# Minibinder design against a Streptococcus transposase

Target sequence: MNSPITSIPGIGSRLGAIILAEIKTIHNFKNPNQLQAFAGLDPAIYQSGQMDNTGHMVKRGSSYLRYALIQAAKLISMYSPHFKAYLRLKISQGKHYNVAVTLVAKKLIRIIYHLLKNNQTFDEAKLR

Starting binder sequence: SFLVKLLERFLDEQSKDKNPEDAEIWAENFASIVVAFVRSREELEELIDIAKKALKKTKDKKFRKALKKLIKKLKKEMKKFDKKQ

Folding the sequences together gives this model.
């Protein structure tokens, strides 16, 4: 696999393949907010499934992308000093574990957007 | 196995960490990763063995509690492979 996102600690060939398959092309997304929304990482809007006009549950964005990002968030929090500190900070602020991991995933998907858009590799030193 | 390497990294970092109250967070994090990625009963046996060896070496009560909880979760996951026939 030849993608800038596999340079991210915790995104190997398996998670990278899922993420790239769900995004298809980064040009489908005008900005990082669209990609984050597509990944279902806006919890205030979609705490439960969305119903269509027929009463059936309608998937908001890609659950496969969300799943992959949640796993990547857990992994990068074990590899990256920056993300480890970020997760620890959110827990110390009283956030539940699942909420804290989701916040890591939100930060991560915005980085993924930048790397894909600009064809750049991950650089720990550039994290803020 | 990347899971084995990841567990060994976690254990090494925790043995060096003078602030062990986060051990349960990292153990929960790792257990969740194992559930997502483990592919065989043999891999789980190896992970359990490594965690048990670390438990014997560790005196810190919070780290010991985290390791016991991790081992319990790994054994539960191993039972799923045993139920598959």
């Amino acid at each position: 696999m030849n993608s800038p996102i596999t340079s991210i600690p915790g995104i190997g060939s398996r998670l990278g393949a899922i993420i790239l398959a769900e995004i298809k092309t980064i040009h489908n997304f005008k900005n990082p907010n669209q990609l984050q929304a597509f990944a279902g990482l806006d919890p205030a809007i979609y705490q439960s499934g969305q119903m269509d006009n027929t009463g059936h549950m309608v998937k908001r964005g890609s659950s496969y992308l969300r799943y992959a990002l949640i796993q990547a968030a857990k992994l990068i929090s074990m590899y990256s000093p920056h993300f480890k500190a970020y997760l620890r900070l959110k827990i110390s602020q009283g956030k539940h574990y699942n909420v804290a991991v989701t916040l890591v995933a939100k930060k991560l998907i915005r980085i993924i957007y930048h790397l894909l858009k600009n064809n750049q590799t991950f650089d720990e030193a550039k994290l803020r | 196995s990347f899971l084995v390497k990841l567990l060994e990294r976690f254990l090494d970092e925790q043995s060096k960490d003078k602030n062990p109250e986060d051990a349960e967070i990292w153990a929960e994090n790792f257990a969740s990763i194992v559930v997502a990625f483990v592919r065989s009963r043999e891999e789980l046996e190896e992970l359990i063995d490594i965690a048990k060896k670390a438990l014997k070496k560790t005196k810190d009560k919070k780290f010991r509690k985290a390791l016991k909880k991790l081992i319990k979760k790994l054994k539960k996951e191993m039972k799923k492979f045993d139920k598959k026939q």

Every structure and binding outcome described here was computationally predicted, not measured.

## Helix 2 near target Gln71, and helix 1

The first trial introduced p.Ala36Tyr in binder helix 2, where alanine had rested against target Gln71. The mutation was predicted to be beneficial and became part of the parent sequence. Tyrosine kept that contact and also reached target Leu15 and Tyr67, although binder Asp22 and Glu28 lost packing against target Arg88 and Tyr97, respectively. The ring probably covered surface that a methyl group could not reach.

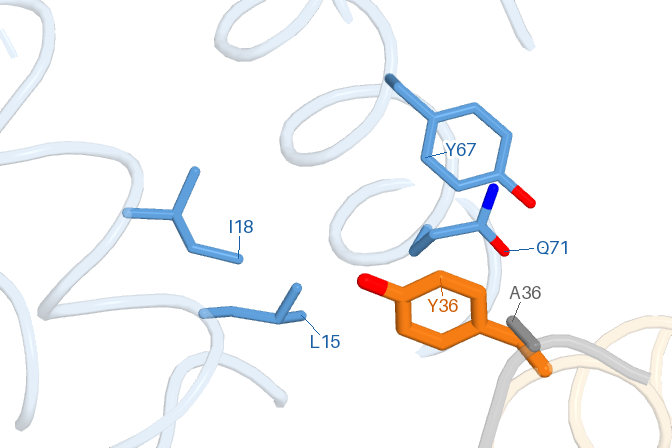
The p.Ala36Tyr site with target Leu15, Ile18, Tyr67 and Gln71, showing the old side chain in gray, the new one in orange and target residues in blue. Here and below, any dashes link polar atoms that lie close in one sampled model; only those that persist from model to model count as bonds in the text.

Next came p.Leu11Val, at a helix 1 position with no consistent target contact. The predicted effect was negative, and leucine stayed. Valine made no steady contact either, but its neighbors shifted: binder Arg9 and Phe10 lost interactions with target Met78, and binder Asp22 replaced Glu13 as a salt-bridge partner of target Lys84. Valine favors helices less than leucine does, so an indirect effect on helix 1 was possible.

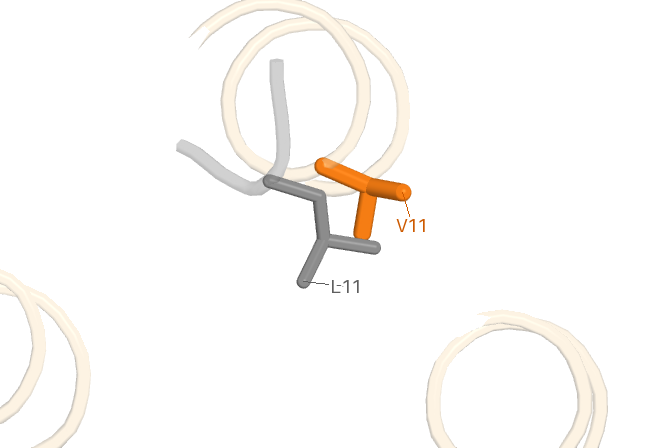
The p.Leu11Val site, with no target residue close enough to draw.

## Helix 2 along target Lys74 and Met78

The mutation p.Trp26Met replaced a bulky ring that lay against target Ser77, Met78, Lys84 and Leu87. It was predicted to be beneficial and was carried forward. Methionine touched only Met78 and Lys84. Binder Asp17 switched its salt bridge from target Arg88 to Lys84, binder Asp22 also paired with Lys84, and binder Arg9 lost a hydrogen bond to the target Met78 backbone. A slimmer, flexible side chain may have let the surrounding residues settle better, despite touching less of the target itself.

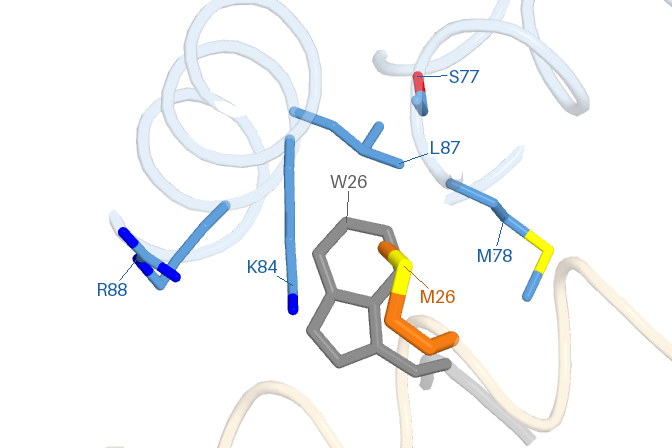
The p.Trp26Met site with target Ser77, Met78, Lys84, Leu87 and Arg88.

In the following trial, p.Ile33Gly removed a side chain nestled against target Lys74 and Leu75. The predicted effect was strongly negative, so the parent sequence kept isoleucine. The binder could no longer be placed reliably on the target. Glycine probably both emptied a hydrophobic contact and loosened helix 2.

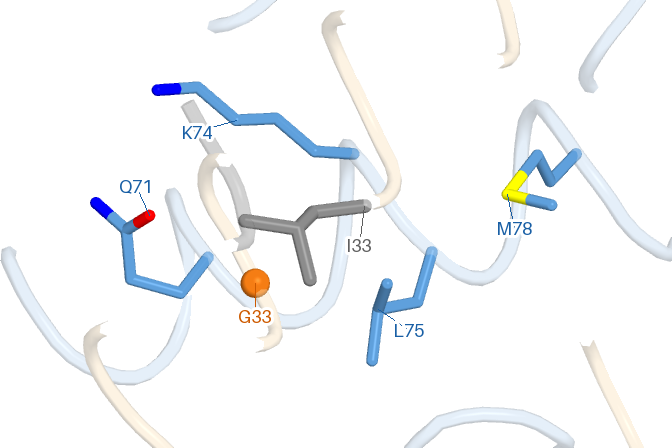
The p.Ile33Gly site with target Gln71, Lys74, Leu75 and Met78.

With p.Tyr36Asp, the run returned to position 36, where tyrosine was touching target Leu15 and Gln71. This change was predicted to be beneficial, and aspartate entered the parent sequence. It retained the Gln71 contact and formed a salt bridge with target Lys74. Binder Phe37 moved from target Leu15 to Gln71, while binder Asn29 and Ser32 gained contacts with target Leu87 and Tyr97, respectively. Both replacements at this position offered interactions that alanine lacked, but pairing with the nearby positive charge seemed more valuable than aromatic coverage.

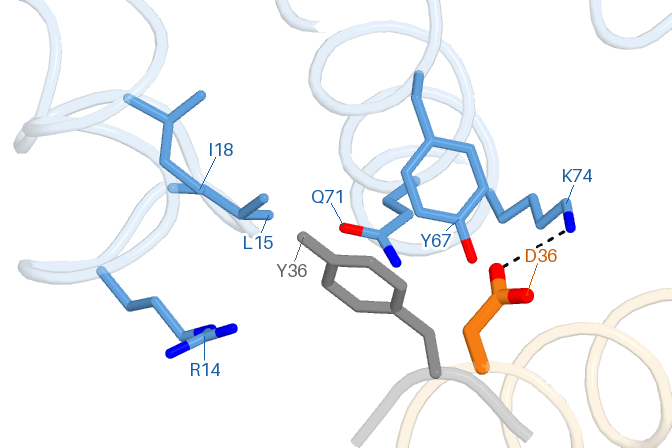
The p.Tyr36Asp site with target Arg14, Leu15, Ile18, Tyr67, Gln71 and Lys74.

The next mutation was p.Asn29Glu. The binder's asparagine had hydrogen-bonded to target Tyr97 and the Lys74 backbone, fitting among those residues, Met78 and Leu87. Glutamate was predicted to be highly deleterious and was discarded. No dependable binding arrangement emerged. Glutamate is longer and cannot donate a side-chain hydrogen bond to a backbone carbonyl, and its charge was probably hard to accommodate in this enclosed site, even beside a lysine.

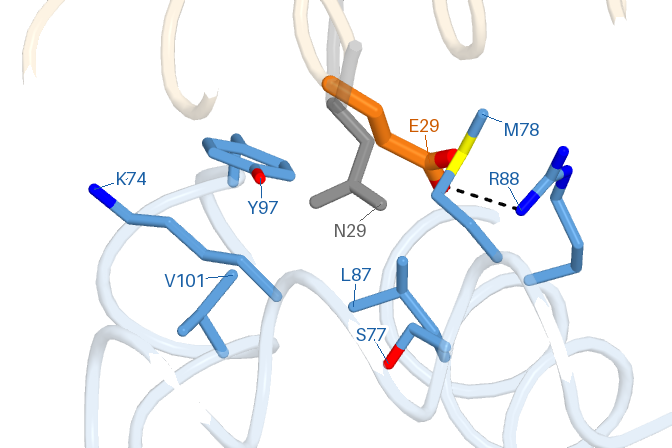
The p.Asn29Glu site with target Lys74, Ser77, Met78, Leu87, Arg88, Tyr97 and Val101.

## Positions away from the target

The mutation p.Leu11Val was then tried on the parent sequence containing Met26 and Asp36, in which the leucine still lacked a steady target contact. This time it was predicted to be neutral, and it was not adopted. Valine again made no lasting contact. Its earlier penalty may have depended on the surrounding sequence or on variation between predictions; the contacts did not settle which.

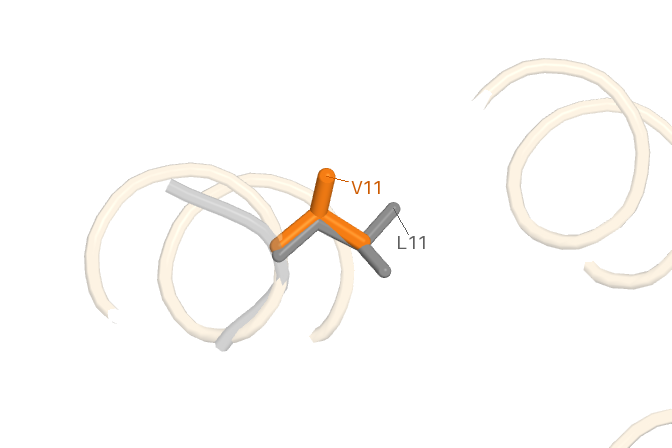
The p.Leu11Val site in the later parent sequence, with no target residue near enough to draw.

In binder helix 4, p.Lys84Arg changed the binder's own Lys84, which had no regular contact with the target. The predicted effect was negligible, and lysine remained. Arginine preserved the charge and likewise stayed off the interface.

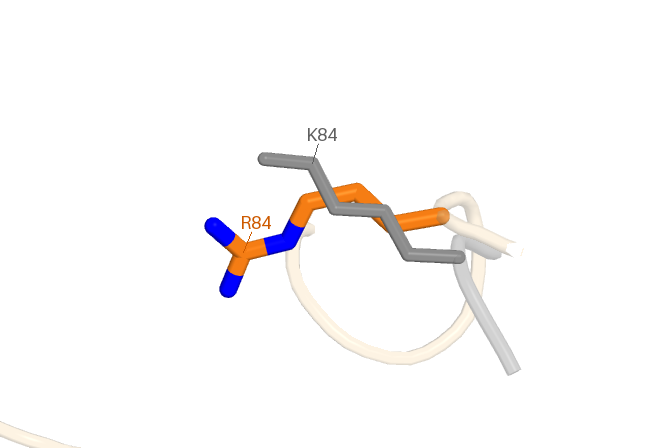
The binder's p.Lys84Arg site, with no target residue within drawing range.

## Around target Tyr97, Lys84 and Met78

Back in helix 2, p.Glu28Ile replaced a glutamate that leaned on target Tyr97. It was predicted to be neutral, leaving the parent sequence unchanged. Isoleucine met the same ring, which suggested that either side chain's carbon atoms could supply this contact and that the charge mattered little.

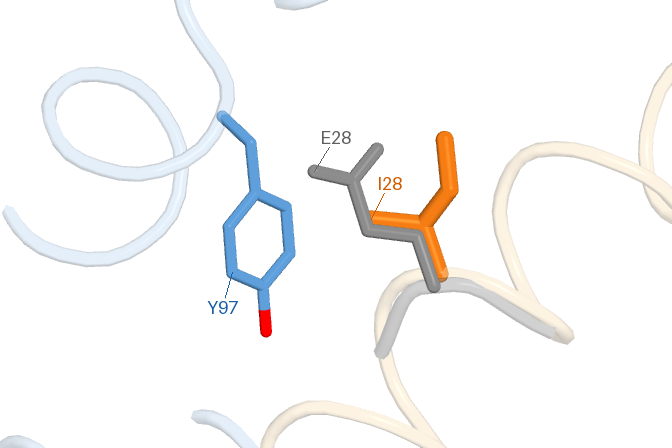
The p.Glu28Ile site with target Tyr97.

The helix 1 mutation p.Gln14Glu altered a residue that only grazed target Lys84. Its predicted effect was neutral, and it was set aside. Glutamate did form a salt bridge with Lys84, and binder Asp17 gained one with target Arg88. Such pairs may have added little because they competed with water and because binder Glu13 was already available to the lysine.

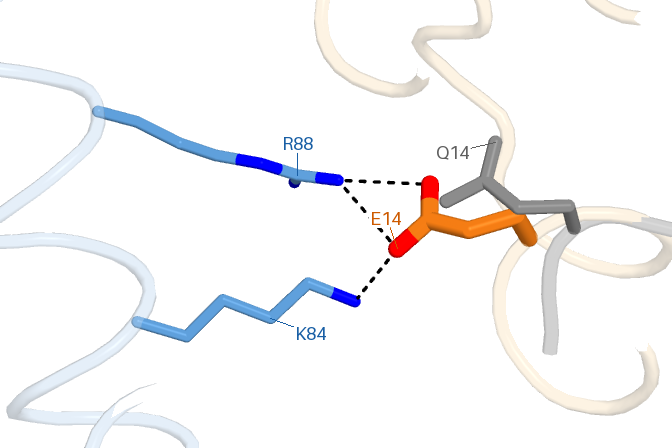
The p.Gln14Glu site with target Lys84 and Arg88.

With p.Phe30Tyr, a hydroxyl was added to a helix 2 ring that sat against target Met78. The mutation was predicted to be neutral and was not kept. Tyrosine preserved the contact, and its hydroxyl apparently found no useful partner.

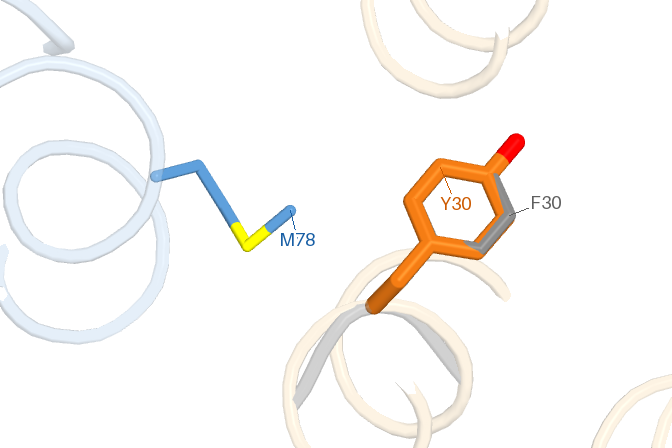
The p.Phe30Tyr site with target Met78.

Another ring touching target Met78, this one in helix 1, was enlarged by p.Phe10Trp. Predicted binding was essentially unchanged, so phenylalanine stayed. Tryptophan touched the same methionine, seemingly fitting without reaching anything new.

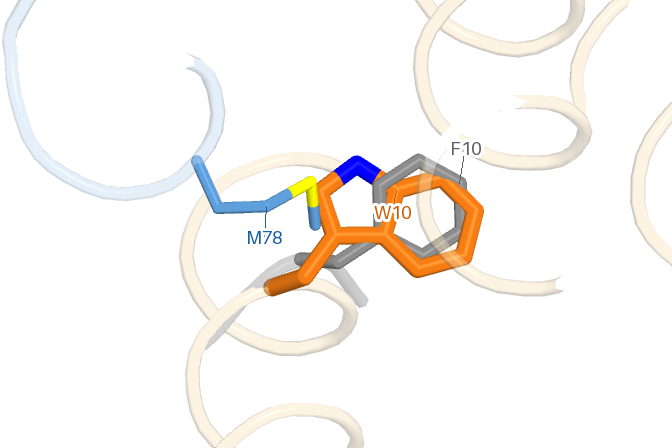
The p.Phe10Trp site with target Met78.

## The loop and its flanking helices

The mutation p.Asn19Pro fell in the loop between binder helices 1 and 2, where asparagine brushed target Arg88. It was predicted to be neutral and was not retained. Proline had no steady target contact, suggesting that the light touch was dispensable and that the loop tolerated a stiffer residue.

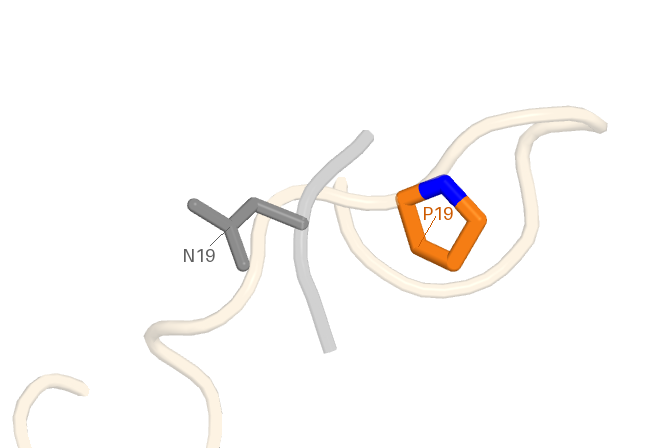
The p.Asn19Pro site, with the old binder overlaid on the new pose and no target residue close enough to draw.

In helix 1, p.Glu13Asp shortened a side chain that formed a salt bridge with target Lys84. The predicted effect was neutral, and the parent sequence kept glutamate. Aspartate lost the bridge and made only a glancing contact with target Met78. As at position 14, this charge pair appeared to carry little weight.

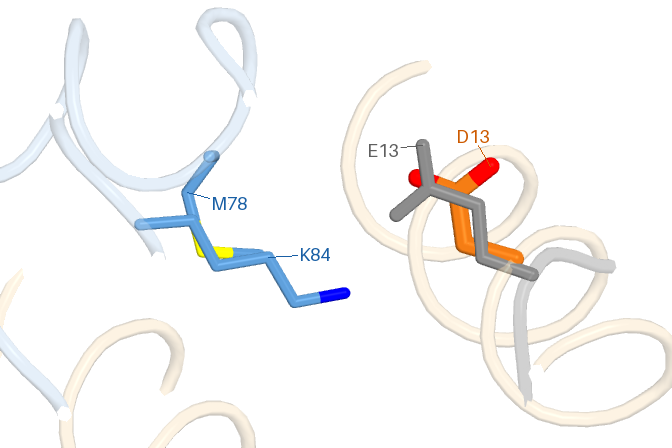
The p.Glu13Asp site with target Met78 and Lys84.

A further trial, p.Phe10Met, removed the aromatic ring that contacted target Met78. It was predicted to be neutral and was not carried forward. Methionine maintained the contact. Because phenylalanine, tryptophan and methionine fared alike, sizeable hydrophobic side chains seemed interchangeable here.

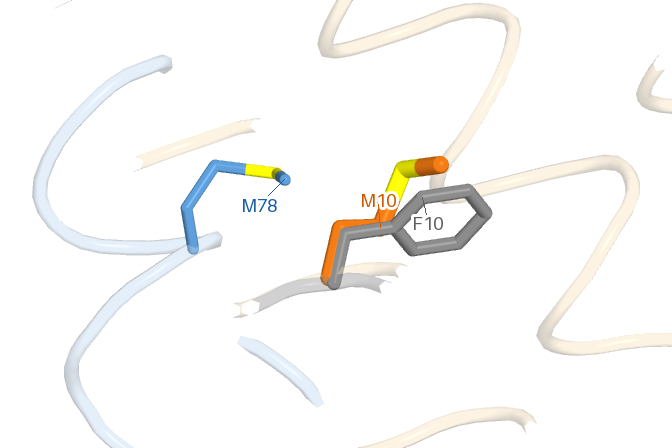
The p.Phe10Met site with target Met78.

Near the start of helix 2, p.Asp22Gln neutralized a residue that lay against target Arg88 and formed a salt bridge with it. The predicted effect was negligible, and aspartate was retained. Glutamine stayed against Arg88 and hydrogen-bonded to it, which probably compensated for the lost charge pair.

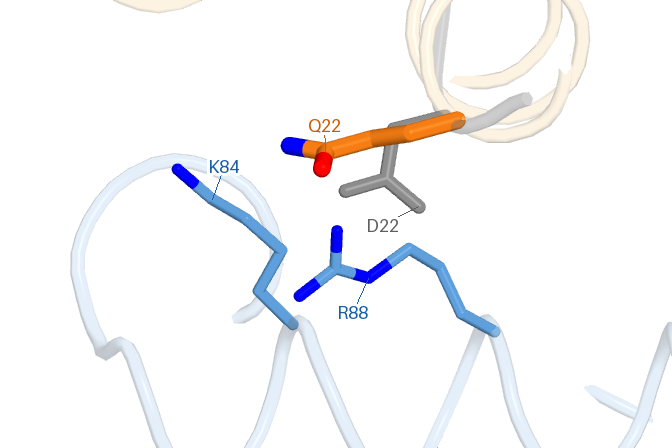
The p.Asp22Gln site with target Lys84 and Arg88.

## The resulting design

The best design differed from the start by p.Trp26Met + p.Ala36Asp. It was predicted to bind far better than the starting binder, and its interface was modelled with confidence.

Final binder sequence: SFLVKLLERFLDEQSKDKNPEDAEIMAENFASIVVDFVRSREELEELIDIAKKALKKTKDKKFRKALKKLIKKLKKEMKKFDKKQ

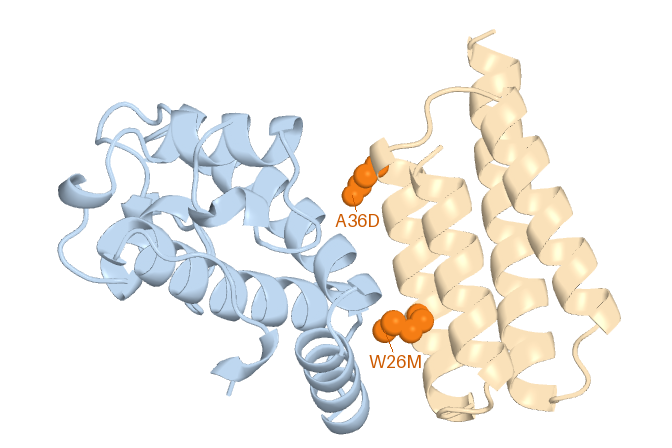
The final complex, with the target in pale blue, the binder in pale orange and the side chains that differ from the start as orange spheres.

## What the target wants from a binder

The predictions favored a binder whose helix 2 lay along target Gln71, Lys74, Leu75 and Met78 and extended to Leu87 and Tyr97. They favored asparagine at binder position 29 for hydrogen bonds to target Tyr97 and the Lys74 backbone, and hydrophobic isoleucine at 33 against Lys74, Leu75 and Met78. Aspartate was preferred at 36, paired with Lys74, and flexible methionine over tryptophan at 26, beside target Lys84 and Leu87. Binder Leu6, Arg9, Ile25, Ser32 and Phe37 also made contacts but were never varied.

Target Met78 accepted several large hydrophobic residues at binder position 10 and either phenylalanine or tyrosine at 30. Individual salt bridges to target Lys84 and Arg88 made little predicted difference. The predictions argued most strongly against glutamate at 29 and glycine at 33, and less consistently against valine at 11.